Designing a minibinder against endoribonuclease L-PSP

How does a small protein hold on to a surface where a few greasy side chains lie among many charged and polar ones? Covering hydrocarbon is favorable, but every polar group that gives up its water needs a new partner. That is the problem posed by this site, built from helices and loops, on endoribonuclease L-PSP from Nitrobacteraceae. Nothing here is measured: structures and outcomes alike are computed predictions.

The target sequence: MSSQSAAAAGFSNAVEVRGPQRTLYIAGQVASFDDGRIPGNIEAQCHLIWDKIEKLLQDATMTLSDVVKTTVFLTSADDVDAFRRVRAQRLGDVKPASTLVVVSALVRPEFRVEIEAIASKAE

The starting binder, 63 residues long: RREDDMLLDIIENKDREKLLRKARKVIRKFEDKGYTVDIIEKKSPGKDGEIVYFILIYGYRER

Folding the sequences together gives this model.
């Protein structure tokens, strides 16, 4: 996929960081609230996950603009367009390097999406 | 007034009026616990072209 095609799809083919960095490794986030409730709608699940990622970034004095890599796990190819719509809303011009795969299952059948991320910010 | 608003709940329905009625109940529940509550309404296309409405319910509490 060309760099122009990747940017139109909301990610970068490569992201380079140079110099001293603070790096935050964000474990895969799933769409459960602390009390165990899981939204049924895929876009709602994506929004919850991005909110969880934003809170982890805020705890590290970072923002979504510091995200350089994501790995996205979906359980259905039918959900790719919904995931991309929410990503565009949440990330705007931020275009991390990204892997998106469709897997047979996540740890609970109600989870339709999982996103892990890596953020990096210059010192 | 804080940057630390929490996403407290997400609720959804195909019928927007039913969704709003449920939202009022959820908002009251969290206000009774001391939160200041804000909501963001969104809609999503469904599989058969239907509209699914959902509400992100955020809250802030100083204690």
């Amino acid at each position: 996929m060309s760099s122009q095609s990747a940017a139109a799809a909301g990610f970068s083919n490569a992201v380079e960081v140079r110099g001293p960095q603070r790096t935050l490794y964000i474990a895969g986030q799933v769409a459960s609230f602390d009390d165990g409730r899981i939204p049924g709608n895929i876009e709602a699940q994506c929004h919850l996950i991005w909110d969880k990622i934003e809170k982890l970034l805020q705890d590290a004095t970072m923002t979504l603009s510091d995200v350089v890599k994501t790995t996205v796990f979906l359980t259905s190819a039918d959900d790719v367009d919904a995931f991309r719509r929410v990503r565009a809303q949440r990330l705007g011009d931020v275009k991390p390097a990204s892997t998106l795969v469709v897997v047979s299952a996540l740890v609970r059948p109600e989870f339709r999406v999982e996103i892990e991320a890596i953020a990096s910010k210059a010192e | 007034r804080r940057e630390d608003d929490m996403l407290l709940d997400i609720i959804e329905n195909k019928d927007r009026e039913k969704l709003l009625r449920k939202a009022r109940k959820v908002i009251r529940k969290f206000e009774d616990k001391g939160y200041t509550v804000d909501i963001i309404e969104k809609k999503s296309p469904g599989k058969d072209g239907e509209i699914v409405y959902f509400i992100l319910i955020y809250g802030y509490r100083e204690r």

The binder faces the site with three strands. At each step, a script makes one or two swaps in the parent sequence, meaning the best binder so far.

We begin with G46Q in the second strand and E50S in the third. Neither original residue keeps steady contact with the target. Following these swaps, the predicted complex is far more stable, and both enter the parent sequence. Q46 only grazes target N41 and S50 has no lasting partner, but binder K47 gains a salt bridge to target D78. The benefit may be indirect, and we cannot assign it to either swap.

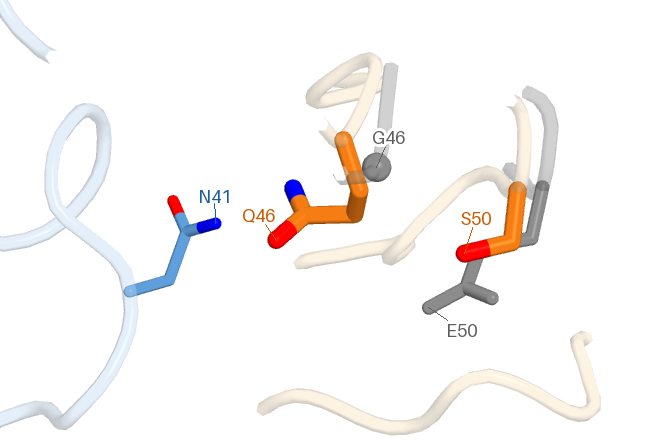
G46Q and E50S with target N41, showing old side chains in gray, new ones in orange and target residues in blue. Here and below, any dashes link polar atoms that lie close in one sampled model; only those that persist from model to model count as bonds in the text.

Next come D38Q and S44M, in the second strand. D38 has no regular partner, while S44 hydrogen-bonds to target N41 and E43. The pair probably impairs binding, by our prediction, and is dropped. Q38 stays unengaged, and M44 lies against target E43, R85, V86 and Q89. Its added bulk may not repay the loss of serine's hydrogen bonds.

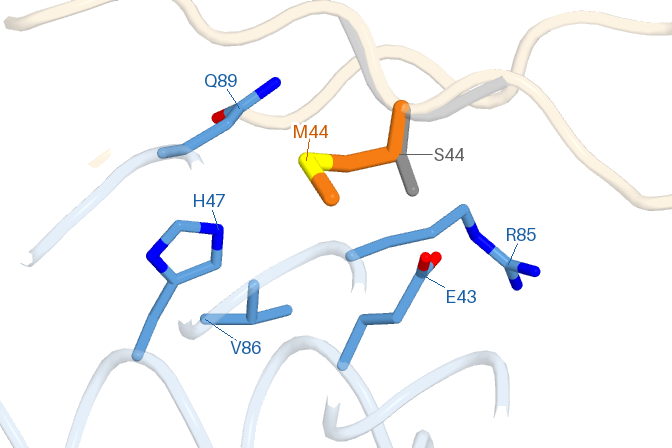
S44M with target E43, H47, R85, V86 and Q89, the old binder laid onto the new pose.

Now we try L7M and Y58F. L7, in the first strand, rests against target L48 and D51, and Y58, in the third, brushes target D51 and R90. Our model estimates that binding is greatly diminished, so the parent stays. The variant cannot be placed reliably, leaving no new contacts to read. Leucine's branched shape, tyrosine's hydroxyl or both may matter.

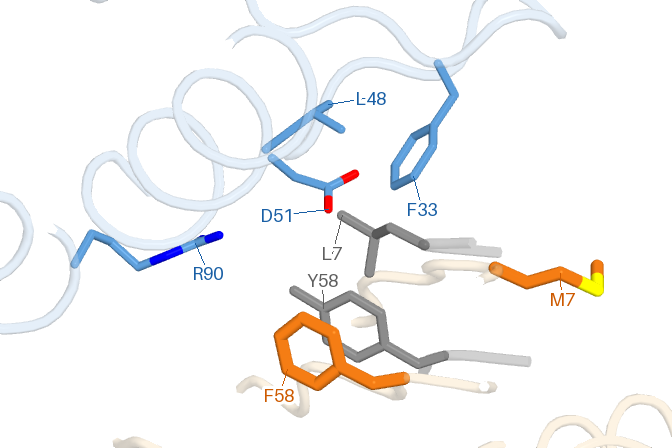
L7M and Y58F with target F33, L48, D51 and R90.

E3P changes a loop residue whose backbone hydrogen-bonds to target Q58. In the prediction, this binder performs much like the parent sequence, and it is not kept. Proline only skims target K55 and Q58, suggesting that the old bond contributes little.

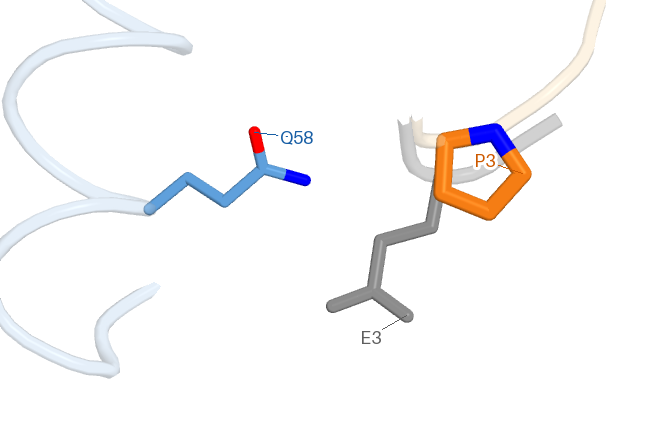
E3P with target Q58.

In the same loop, D5E lengthens a residue whose backbone bonds to target K55. Following the swap, the modelled complex is about equally stable, and D5 stays. E5 meets that lysine only lightly, but it keeps the negative charge, which may be why little changes.

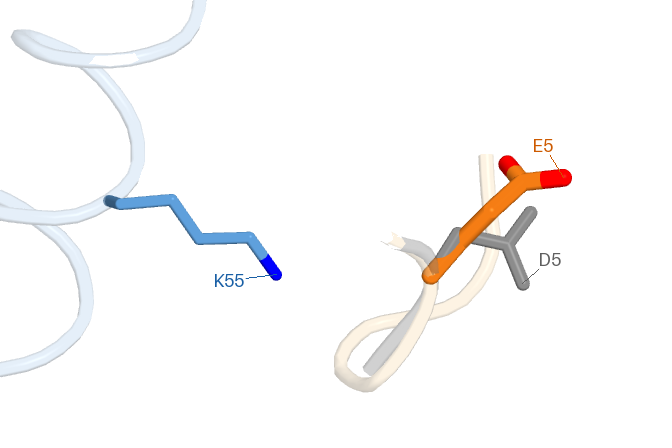
D5E with target K55.

E3P now returns alongside K42Y. E3 has its backbone bond to target Q58, and K42, in the second strand, hydrogen-bonds to target Q89. The calculation says the pair probably improves binding, and both swaps are carried forward. Y42 lies against target H47, Q89 and R90 and hydrogen-bonds to that arginine. The backbones of binder P3 and K43 bond to target K55 and Q89, respectively, and binder S44 trades a bond with target N41 for one with R85. Since E3P alone makes little difference, tyrosine is the likelier cause, perhaps because its ring offers a broad face to these side chains.

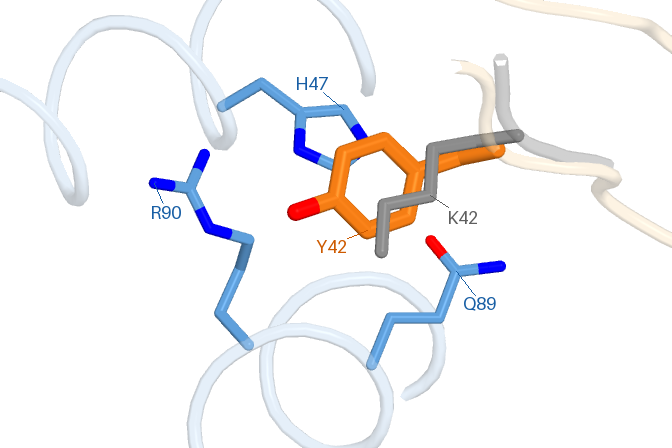
K42Y with target H47, Q89 and R90, the old binder laid onto the new pose.

Take L7E with Y42L. L7 touches target F33, L48 and D51, and Y42 has the contacts just described. Our model estimates sharply diminished binding, and we discard both. No dependable arrangement emerges. Placing a carboxylate beside hydrocarbon and an aspartate is plausibly costly, though losing the ring could also contribute.

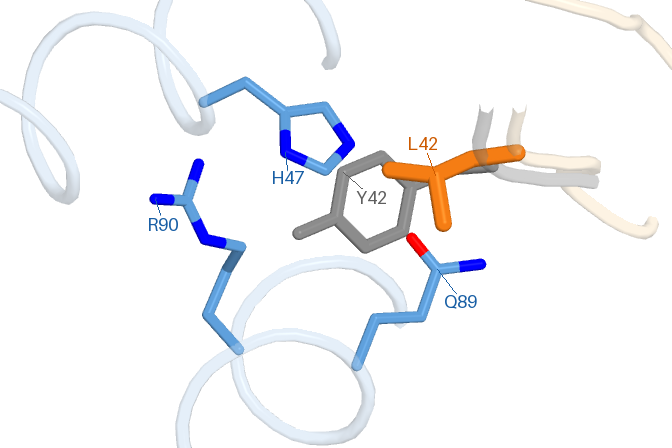
Y42L with target H47, Q89 and R90, the variant laid onto the earlier design's pose.

K43A trims a second-strand residue that bonds to target Q89 through its backbone. This binder is predicted to underperform the parent sequence by a wide margin, so K43 remains. Alanine keeps the backbone bond, but the hydrogen bonds from binder Y42 to target R90 and from binder S44 to target R85 disappear. Lysine may help position the strand, although the contacts do not clearly explain so large an effect.

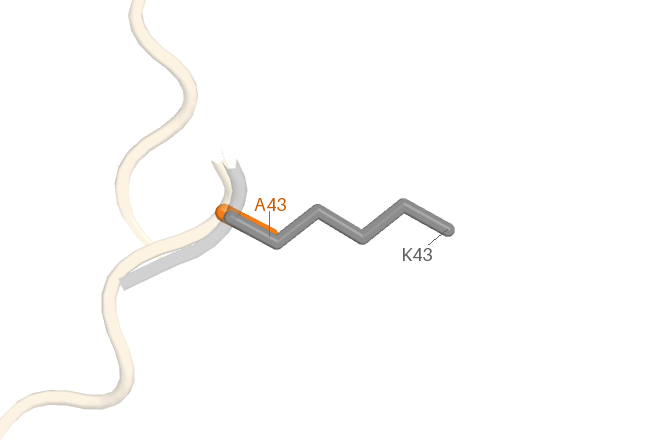
K43A, with no target residue near enough to be drawn.

In the first strand, E12L replaces a glutamate that leans on target N41. Following this swap, the computed complex is more stable, giving us a new parent sequence. Leucine keeps the same contact, perhaps at a lower cost in shedding water. The bond from binder Y42 to target R90 vanishes here too, so it appears dispensable.

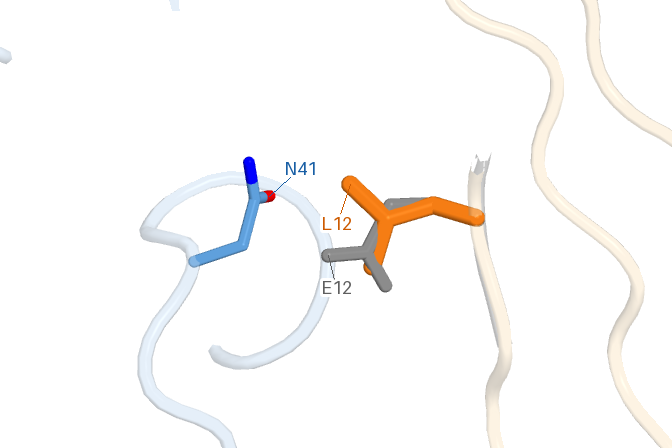
E12L with target N41.

We turn to R2P and I10V. R2, in the loop, has no steady partner, while I10, in the first strand, nestles among target F33, A44, H47 and L48. As modelled, the pair probably impairs binding, and it is set aside. P2 grazes target K55, V10 reaches only target F33 and A44, and binder R1 loses a salt bridge to target E54. Either the poorer filling or the lost charge pair could be responsible.

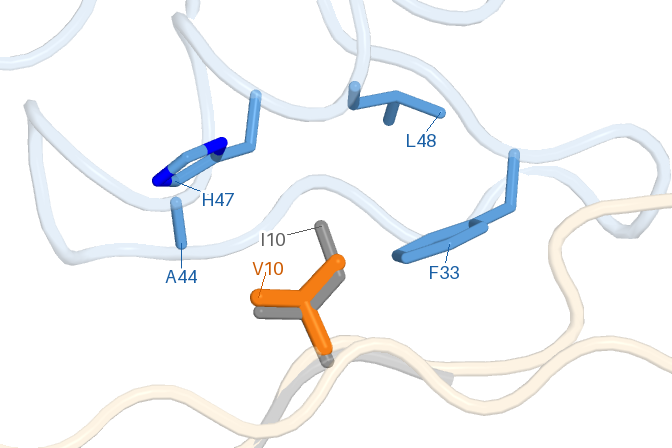
I10V with target F33, A44, H47 and L48.

Consider R1G with M6R. R1 forms salt bridges with target D51 and E54, though it sits near the like charge of target R90. M6, in the first strand, just reaches target D34. Our model estimates much weaker binding, and the parent stands. R6 gains a salt bridge to target D34, while glycine holds nothing steadily. The new bridge apparently cannot make up for those lost, though the swaps are not tested separately.

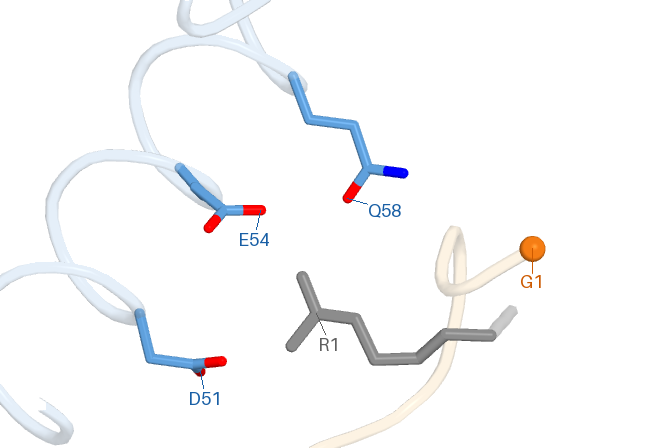
R1G with target D51, E54 and Q58.

This step combines L7M with P45W. L7 sits against target F33, L48 and D51, and P45, in the second strand, brushes target R85. The binder falls far below the parent sequence in the prediction and is dropped. Its placement is too uncertain to give contacts. Both variants carrying L7M fare badly, which casts suspicion on methionine without isolating it.

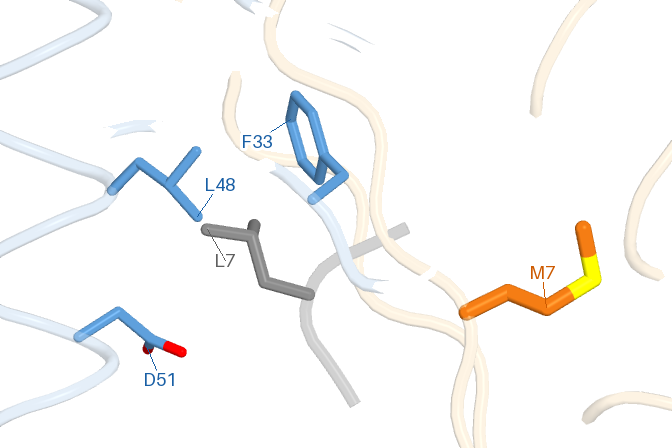
L7M with target F33, L48 and D51, the variant laid onto the earlier design's pose.

In the third strand, L56T changes a leucine that rests on target H47. Following the swap, the predicted complex is far less stable, so we keep leucine. Threonine makes only glancing contact with target H47 and D51, and is probably too short and polar to cover the histidine ring.

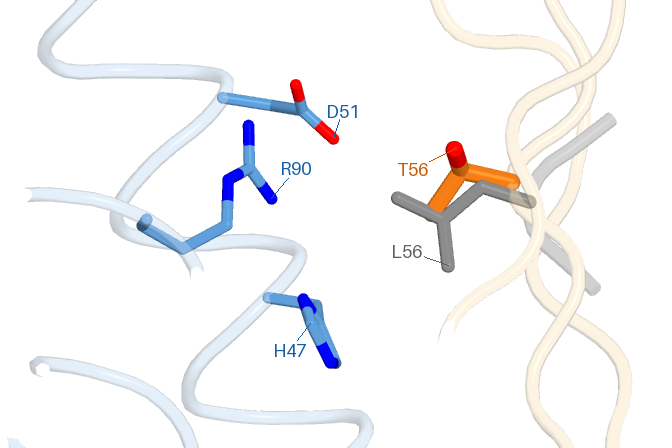
L56T with target H47, D51 and R90.

L8F and D9E alter first-strand neighbors that both hold target R37, L8 through its backbone and D9 through a salt bridge. The prediction is that they probably impair binding severely, and neither is kept. The model finds no convincing placement. A bulkier ring or a longer acid might disturb the fit around that arginine.

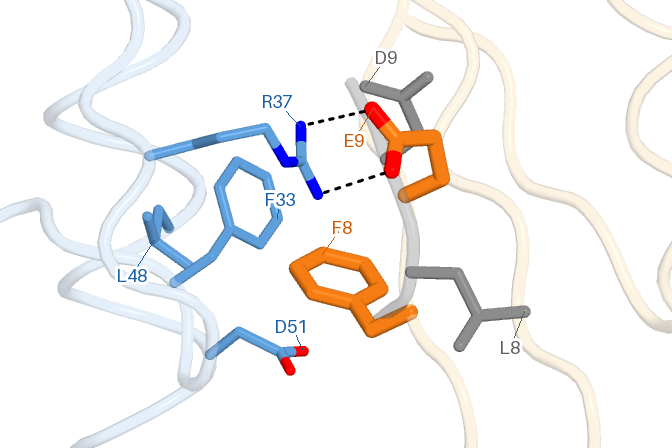
L8F and D9E with target F33, R37, L48 and D51.

Now L8F is paired with K47L. L8 has its backbone bond to target R37, and K47, in a loop, currently forms a salt bridge with target D81. Our model estimates greatly diminished binding, leaving the parent unchanged. The new contacts cannot be determined. Leucine cannot form that bridge, but the ring at position 8 is also a suspect.

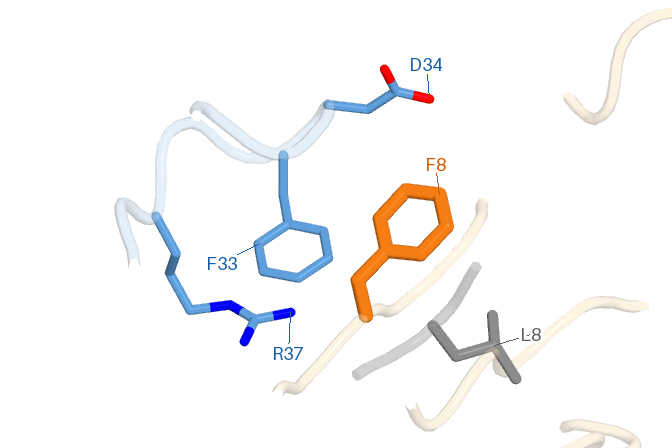
L8F with target F33, D34 and R37.

L8Y comes on its own, at the same backbone contact with target R37. The binder is computed to underperform the parent sequence badly, and L8 stays. Again there is no trustworthy placement. A backbone bond does not explain a side-chain preference, but all the aromatic variants here are consistent with a ring fitting poorly, whether within the binder or against the target.

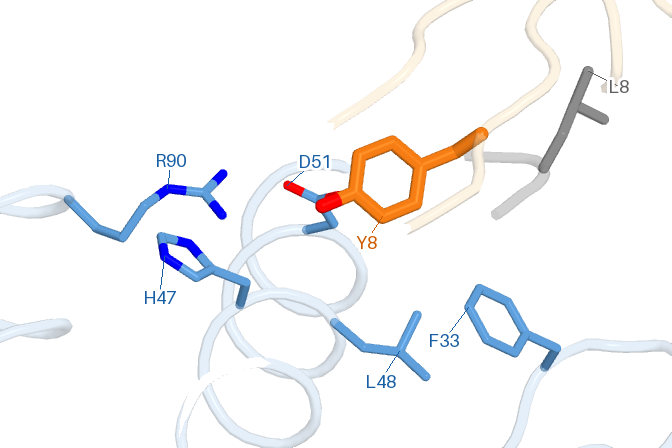
L8Y with target F33, H47, L48, D51 and R90.

Then we have S44E and F54Y. S44 hydrogen-bonds to target E43 and R85, and F54, in the third strand, covers target N41, E43 and A44. Following these swaps, the modelled complex is far less stable, and both are rejected. E44 forms a salt bridge with target R85 and bonds to Q89, but brings its charge close to target E43. Y54 hydrogen-bonds to target N41 and E43 while leaving A44. Repulsion and lost nonpolar contact may outweigh the new bonds.

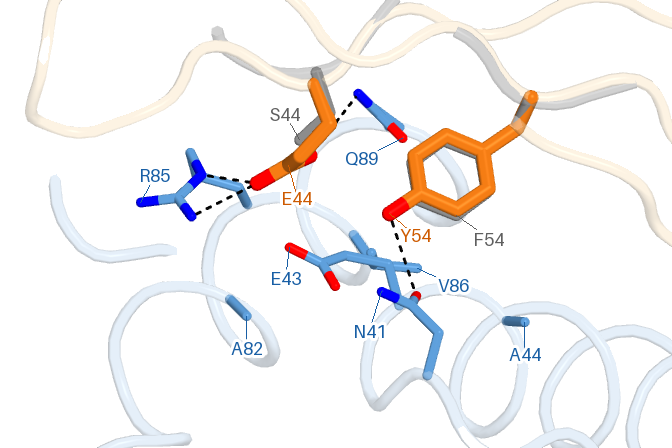
S44E and F54Y with target residues including N41, E43, A44, R85 and Q89.

The best design therefore carries E3P, E12L, K42Y, G46Q and E50S. It is predicted to bind far better than the start, and its interface is modelled with confidence.

Its sequence: RRPDDMLLDIILNKDREKLLRKARKVIRKFEDKGYTVDIIEYKSPQKDGSIVYFILIYGYRER

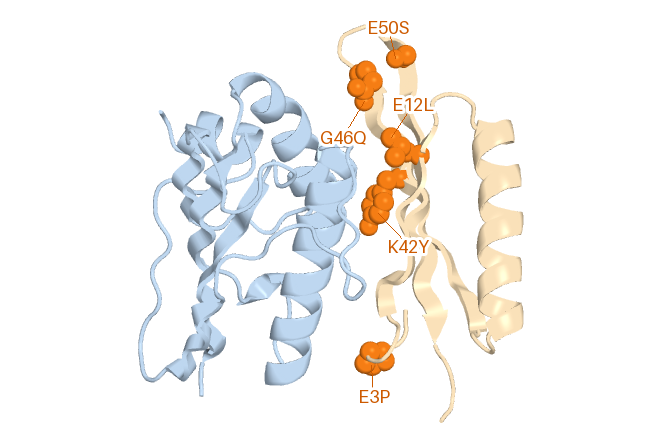
The whole final complex, with the target pale blue, the binder pale orange and side chains that differ from the start as orange spheres.

So what does this target want? The predictions favor a nonpolar center, with binder L7 and I10 against target F33 and L48, binder L56 on target H47, and binder F54 over target A44. They favor leucine over glutamate at position 12, beside target N41, and probably tyrosine at 42, against target H47, Q89 and R90. Around that center they favor matched charges: binder R1 with target D51 and E54, binder D9 with target R37, and binder K47 with target D81. A small hydroxyl side chain at 44 appears to suit the oppositely charged target E43 and R85. Several of these preferences rest on paired swaps and remain tentative.

The clearest things to avoid, each tested alone, are threonine at 56, tyrosine at 8 and alanine at 43. Binder L8 and K43 bond to the target through their backbones, yet the predictions strongly favor keeping their side chains too.